# Fitting a nanobody to a DUF4406 domain-containing protein

This site on a DUF4406 domain-containing protein mixes charged residues, greasy side chains and exposed loop backbone. A binder must cover nonpolar surface while replacing the hydrogen bonds that polar groups lose when water leaves.

Target: MKKLFISQPMRGLSDKEILKTREEIRVRAEKAIGEPVELIDSFIEDYPGEINKSIPVWYLGKSIQLLSQADIAYFGGDWRNARGCRIEYEIADKYEIKIIEE

Starting nanobody: EVQLVESGGGVVQPGRSLRLSCAASGFTISDFKMHWVRQAPGKGLEWIGNIRSDGRTNYNPSLKSLVTISRDDSTNTLYLQMNSLRAEDTAIYYCARAPSSPADNFEFDYWGKGTLVTVSS

The predicted pose of the binder on its target:
């Protein structure tokens, strides 16, 4: 089963809203691809470590590790205005991971 | 309106314990990942730990034996228990809200104003 990485802005969303949006994306991606997909679990249990100038950069690094597992990367929501989404898009594009854009 | 209000700070003697509270309004704290962070004078942010929507906790390993994070869903309140306090634990302590998934734009989207803890004899 193909693995789908989702990149979307999540600011302000509750856990319930995030899960709902991810399921909606899974359905749309399956229709676009014509085959079932498995969502890569983006829930990170690790901690940022002791010395941090930027906790967001630490989490972006963990997100890139998840992207390495993807057959397809889906970019949703207002991703073009989100710094982290744009960085993930650049990586997916440059390293030839298949991209679906909203 | 989303608000986070920390309380319980103050001057404490070394070796003592202190419990900080973070009262949340405008949202349900069990729907989000909630964090405690601190900033000592002249230092960057130090992540203390979090509690997930399902109640599981994660801690900075250097602090794990000294702190406990809990929450009371009936009062919409987050807690930080700190034990064996030392002078280096002097800091402003913040609670913060973040999304559970960091697939993009991990940020604390709401912060409290902080509560000062001073560990001094």
């Amino acid at each position: 089963m193909k693995k789908l990485f989702i990149s979307q802005p999540m600011r302000g969303l509750s856990d319930k809203e995030i899960l709902k949006t991810r399921e909606e994306i899974r359905v749309r991606a399956e229709k676009a691809i014509g085959e079932p997909v498995e969502l890569i679990d983006s829930f990170i249990e690790d901690y940022p470590g002791e010395i941090n100038k930027s906790i967001p950069v630490w989490y972006l690094g963990k997100s890139i590790q998840l992207l390495s597992q993807a057959d397809i990367a889906y970019f949703g929501g207002d991703w073009r205005n989100a710094r982290g989404c744009r960085i993930e898009y650049e990586i997916a594009d440059k390293y030839e991971i298949k991209i679906i854009e909203e | 309106e989303v608000q986070l209000v920390e309380s319980g700070g103050g001057v404490v003697q070394p070796g003592r314990s202190l419990r900080l509270s973070c009262a949340a309004s405008g949202f349900t704290i069990s729907d989000f990942k909630m964090h405690w962070v601190r900033q000592a004078p002249g230092k960057g942010l130090e992540w203390i730990g979090n509690i997930r929507s399902d109640g599981r906790t994660n801690y900075n390993p250097s602090l794990k034996s000294l702190v406990t994070i809990s929450r009371d869903d009936s009062t919409n309140t987050l807690y930080l228990q700190m034990n064996s306090l030392r002078a280096e634990d002097t800091a402003i302590y913040y609670c913060a809200r973040a999304p559970s998934s960091p697939a993009d734009n991990f940020e604390f989207d709401y912060w409290g104003k902080g509560t000062l803890v001073t560990v001094s004899s």

All structures and binding changes here are computed, not measured in the lab. Numbering is sequential along each chain. Edited residues belong to the binder, and those they touch to the target. Each mutant is built from, and compared with, the incumbent, the best design so far.

## CDR3 and its neighbours

Problem: Would serine in place of Thr28, with glycines in place of Ala103 and Asp104, raise or lower binding? Thr28 has no lasting contact, Ala103 grazes the target, and Asp104 hydrogen-bonds to the Gly84 and Cys85 backbone near Glu88.

Solution: Raise it, the prediction says, and this becomes the incumbent. Gly104's backbone hydrogen-bonds to Ser63 and Glu88. Relieving repulsion from Glu88 may contribute.

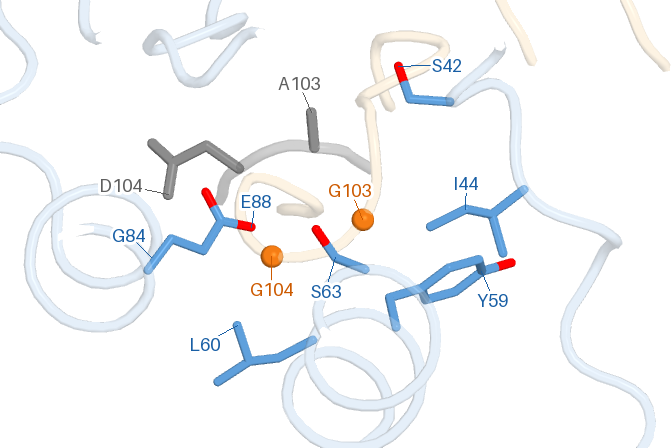
Glycines in place of Ala103 and Asp104 near target Ser63 and Glu88, with old side chains gray, new ones orange and target residues blue. Only one of the repeated predictions is pictured each time, with dashes for its possible hydrogen bonds; only those that persist from model to model count as bonds in the text.

Problem: What do glutamine in place of Asn105, valine in place of Phe108 and tryptophan in place of Asp109 do to affinity? Asn105 hydrogen-bonds to the Gln8 and Cys85 backbone, Phe108 rests on Ile55, and Asp109 engages Arg11 and Gly12.

Solution: They sharply reduce predicted affinity. The binder cannot be placed reliably, so the cause is unresolved.

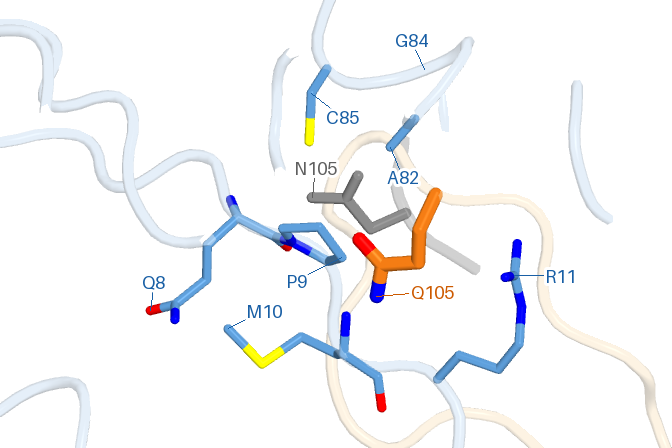
Glutamine in place of Asn105, with target Gln8 and Cys85.

Problem: How do lysine in place of Arg97 and serine in place of Asn105 affect affinity? Arg97 grazes Gly12, while Asn105 bonds to Gln8 and Cys85.

Solution: Computed affinity decreases. The arrangement is uncertain, though serine may be too short to reach asparagine's partners.

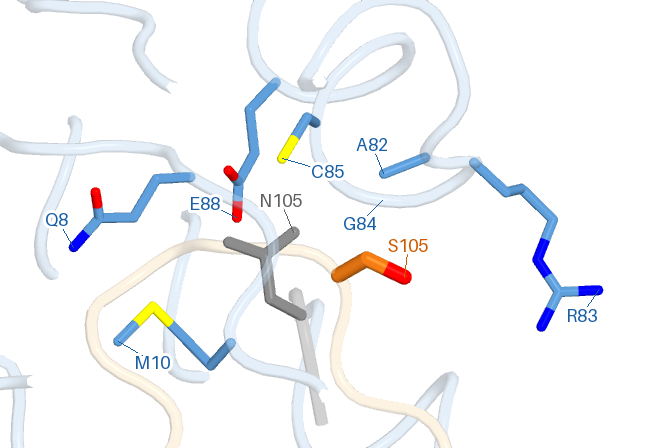
Serine in place of Asn105, with target Gln8 and Cys85.

Problem: Are methionines in place of Ser100 and Pro102, valine in place of Phe106 and glutamine in place of Asp109 affinity-enhancing or affinity-reducing? The old residues' partners include Asp15, Met10, Tyr59 and Arg11, respectively.

Solution: They are expected to be strongly reducing. No dependable structure shows why, although methionine cannot copy serine's hydroxyl bond to Asp15.

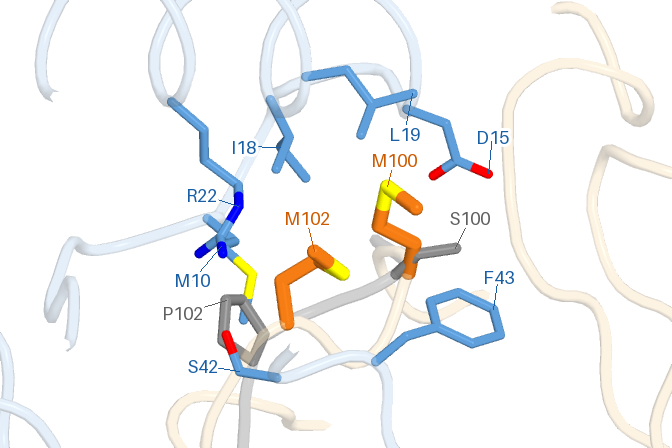
Methionines in place of Ser100 and Pro102, with target Met10 and Asp15.

Problem: Do glycine in place of Ser53, tyrosine in place of Gly104 and alanine in place of Asp109 improve or spoil binding? Ser53 hydrogen-bonds to Asp15, Gly104 to Ser63 and Glu88, and Asp109 to Arg11 and Gly12.

Solution: They badly spoil modelled binding and leave the contacts uncertain. Crowding at 104 and lost polar groups are both plausible causes.

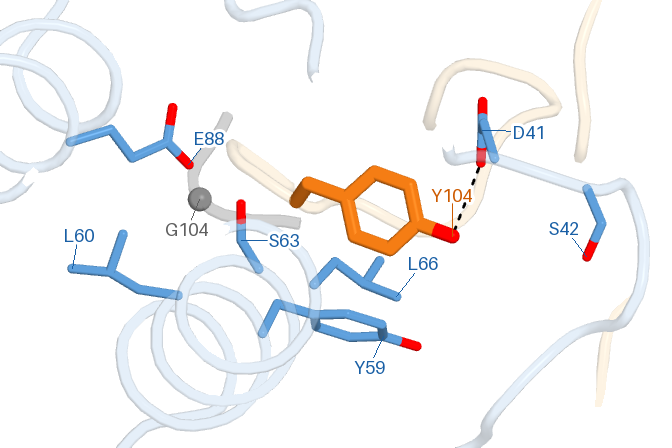
Tyrosine in place of Gly104, with target Ser63 and Glu88.

Problem: Would isoleucine in place of Ser100 and proline in place of Gly103 raise or lower binding? Ser100 bonds to Asp15 and touches Phe43; Gly103 skims the surface around Ser42 and Tyr59.

Solution: Lower it, by prediction. Pro103 settles against Ser42, Ile44, Tyr59, Ser63 and Leu66, but Ile100 meets Asp15 without a hydrogen bond. That loss, or proline's rigidity, may outweigh the added packing.

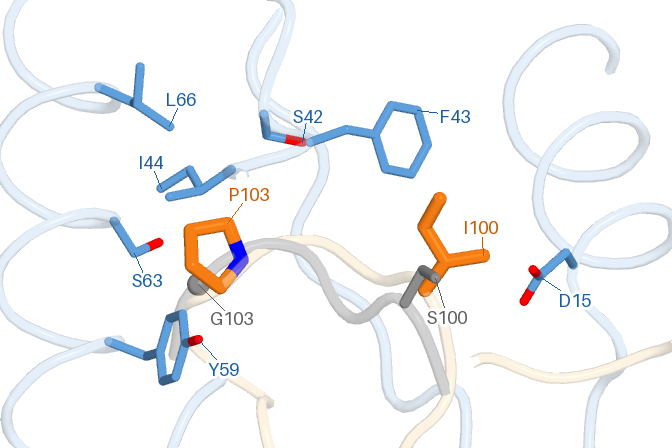
Isoleucine in place of Ser100 and proline in place of Gly103, with target Asp15 and Tyr59.

Problem: What do threonine in place of Arg97 and serine in place of Pro102 do to affinity? Arg97 brushes Gly12; Pro102 lies against Met10 and Ser42.

Solution: They reduce predicted affinity. Thr97 has no steady partner, and Ser102 bonds backbone to backbone with Ser42, perhaps too little return for the lost nonpolar contact.

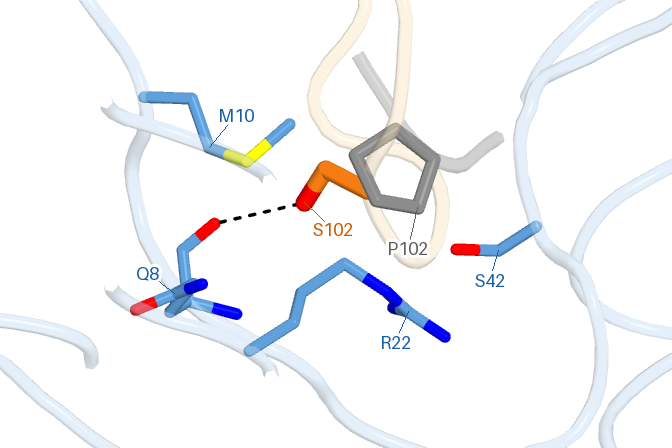
Serine in place of Pro102, with target Met10 and Ser42.

Problem: How do phenylalanine in place of Ser101 and leucine in place of Pro102 affect affinity? Both old residues touch Met10, and Pro102 also meets Ser42.

Solution: Computed affinity increases greatly, giving a new incumbent. The binder shifts, and Phe101 nestles among Asp15, Ile18, Leu19, Ser42 and Phe43. Leu102 reaches Ile44, Tyr59, Lys62, Ser63 and Leu66 while its backbone hydrogen-bonds to Ser42. Burying these largely nonpolar patches probably drives the gain, though neither edit is tested alone.

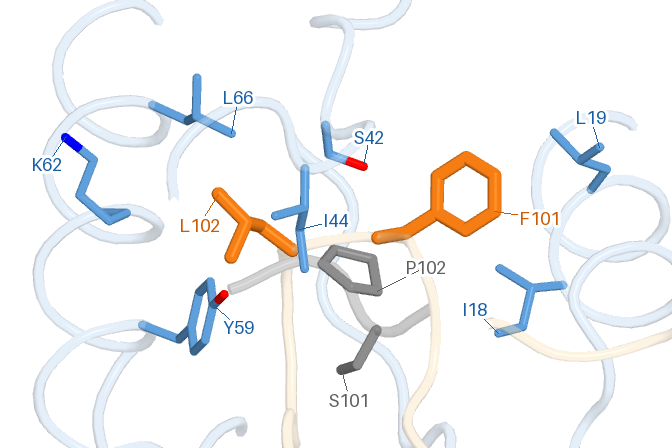
Phenylalanine in place of Ser101 and leucine in place of Pro102, with target Ile18, Tyr59 and Leu66.

Problem: Are asparagine in place of Arg97, threonine in place of Ser100, leucine in place of Gly103 and isoleucine in place of Gly104 affinity-enhancing or affinity-reducing? Arg97 grazes Gly12. Ser100 now hydrogen-bonds to Asp15 and Ile44, Gly103 to Gln8 and Ser63, and Gly104 to Glu88.

Solution: They are expected to be severely reducing. The geometry is unreliable, but added bulk could keep the loop's backbone from its partners.

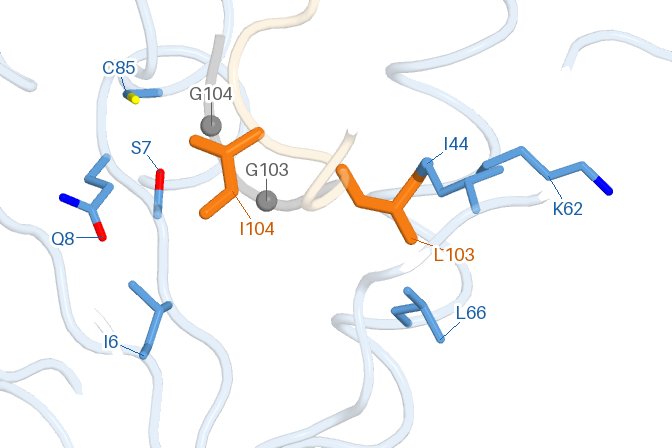
Leucine in place of Gly103 and isoleucine in place of Gly104, with target Gln8 and Ile44.

Problem: Do leucine in place of Gly103 and aspartate in place of Gly104 improve or spoil binding? The glycines bond through their backbone to Gln8, Ser63 and Glu88.

Solution: They greatly spoil predicted binding, and no trustworthy complex emerges. Crowding or renewed repulsion from target Glu88 could be responsible.

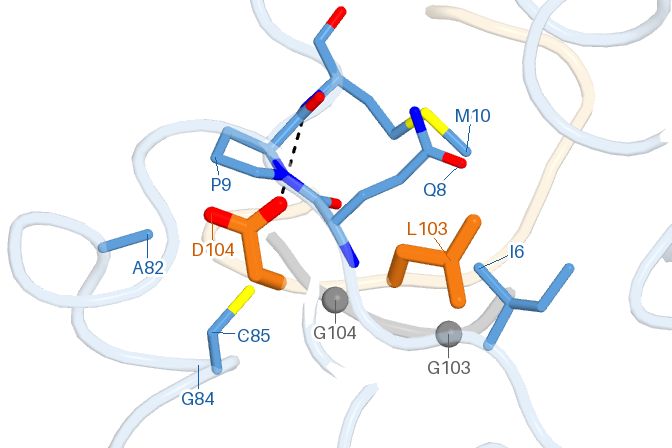
Leucine in place of Gly103 and aspartate in place of Gly104, with target Gln8 and Cys85.

## CDR1 and CDR2 alongside CDR3

Problem: Would tyrosine in place of Phe32 and isoleucine in place of Phe106 raise or lower binding? Phe32 covers Leu13 and Ser14; Phe106 covers Ile44 and Tyr59.

Solution: Lower it, as modelled. Tyr32 keeps its partners and adds a bond to Gly12's backbone. Ile106 trades Ile44 for Met10, and binder Asn105 loses Gln8 and Ala82, suggesting a less well seated CDR3.

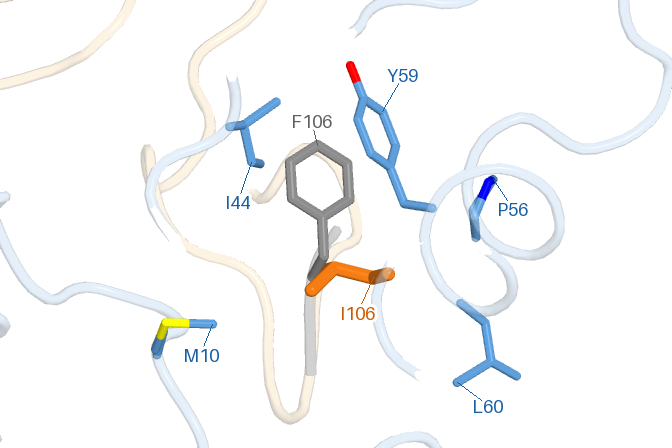
Isoleucine in place of Phe106, with target Met10, Ile44 and Tyr59.

Problem: What do glycine in place of Asp31, serine in place of Lys33 and aspartate in place of Asn105 do to affinity? Asp31 brushes Ser14 and Asp15, Lys33 bonds to Ile44 and Tyr47, and Asn105 engages Gln8, Ala82 and Gly84.

Solution: They leave predicted affinity about the same, so the incumbent stays. Ser33 loses contact, while Gly31 bonds to the backbone of Asp15, and Asp105 to that of Arg83 and Gly84. Gains and losses may cancel.

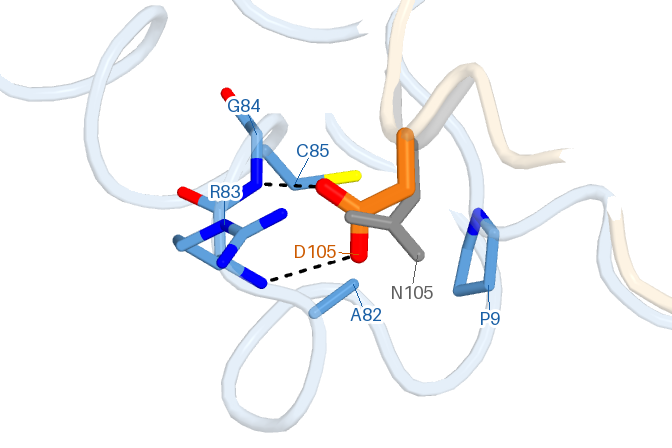
Aspartate in place of Asn105, with target Arg83 and Gly84.

Problem: How do glutamate in place of Ser100 and tyrosine in place of Gly104 affect affinity? Ser100 contacts Asp15, Phe43 and Ile44; Gly104 bonds to Glu88.

Solution: Computed affinity decreases steeply, with no reliable placement. Glutamate may repel target Asp15, and tyrosine may not fit.

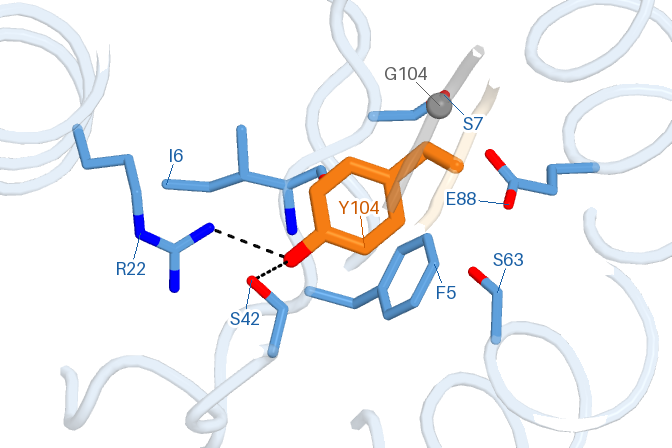
Tyrosine in place of Gly104, with target Ser63 and Glu88.

Problem: Are serines in place of Lys33 and Arg56, glycine in place of Asp54 and leucine in place of Asn58 affinity-enhancing or affinity-reducing? Lys33 bonds to Ile44 and Tyr47, and Asn58 to Tyr47; the others lack steady partners.

Solution: They are expected to be enhancing, and this mutant becomes the incumbent. Leu58 leans on Glu45, Ser33 grazes Asp15, and Gly54 and Ser56 remain unengaged. Binder framework residues Val37 and Trp47 gain contact with target Ile55, so a snugger overall fit may explain the result.

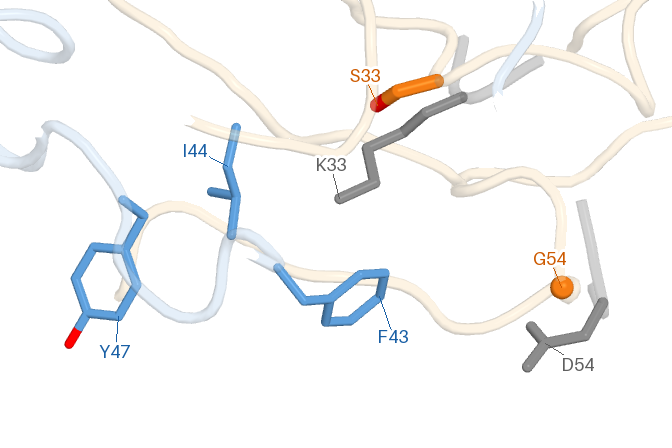
Serine in place of Lys33 and glycine in place of Asp54, with target Phe43, Ile44 and Tyr47.

Problem: Do proline in place of Leu102 and phenylalanine in place of Gly103 improve or spoil binding? Leu102 bonds to Ser42 and fills the patch around Tyr59; Gly103 bonds to Gln8 and Ser63.

Solution: They badly spoil modelled binding. Phe103 takes over leucine's patch and Pro102 touches Met10, but binder positions 102 to 104 lose their hydrogen bonds to the target. Filling the patch apparently cannot replace backbone pairing.

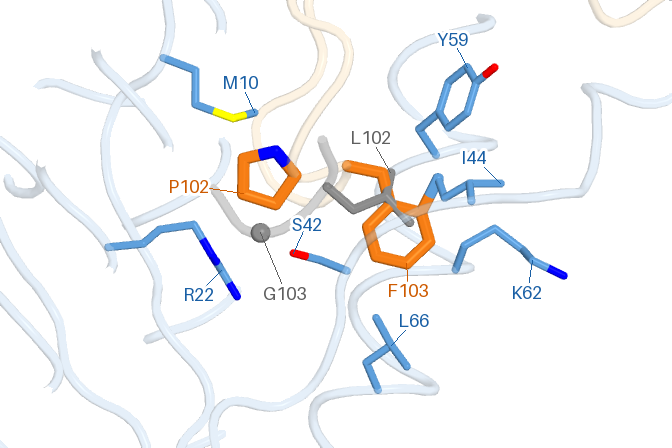
Proline in place of Leu102 and phenylalanine in place of Gly103, with target Met10 and Tyr59 and the old binder overlaid on the new pose.

Problem: Would leucine in place of His35, isoleucines in place of binder Tyr59 and Gly104, and valine in place of Asn105 raise or lower binding? The first two graze target Tyr59 and Tyr47, respectively. Gly104 bonds to Glu88, and Asn105 to Gln8, Arg83 and Gly84.

Solution: Lower it greatly, by prediction. Leu35 and Ile59 make no lasting contact, Ile104 meets Met10 and Ile18, and Val105 meets Pro9, Gly84 and Cys85. Greasy contacts seem a poor exchange for hydrogen bonds here.

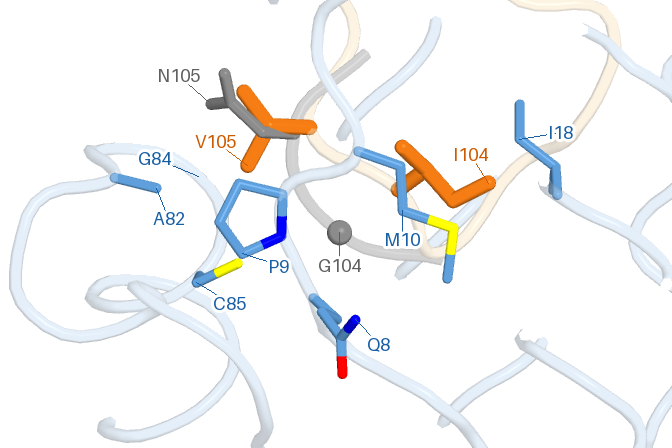
Isoleucine in place of Gly104 and valine in place of Asn105, with target Met10 and Gly84.

## The whole interface

The best design is predicted to bind far better than the start. It carries Ser28, Ser33, Gly54, Ser56, Leu58, Phe101, Leu102, Gly103 and Gly104.

Final nanobody: EVQLVESGGGVVQPGRSLRLSCAASGFSISDFSMHWVRQAPGKGLEWIGNIRSGGSTLYNPSLKSLVTISRDDSTNTLYLQMNSLRAEDTAIYYCARAPSFLGGNFEFDYWGKGTLVTVSS

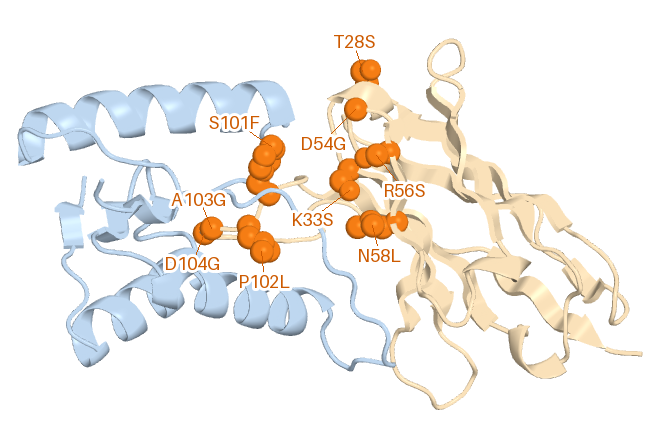
The final complex, with the target pale blue, the binder pale orange and changed side chains as orange spheres.

Because the edits come in groups, preferences at single positions are inferences. The predictions favor a CDR3 with large hydrophobic side chains at 101 and 102, followed by glycines that let the backbone approach target Gln8, Ser63 and Glu88. They also favor serine at 100 for target Asp15, asparagine or perhaps aspartate at 105 for the target backbone, and keeping Phe106, Phe108 and Asp109. Outside CDR3, leucine suits binder position 58, the framework covers target Ile55, and binder Lys33 appears dispensable.

They disfavor bulk at 103 or 104, acids facing target Asp15 or Glu88, and packing gained at the cost of CDR3's hydrogen bonds.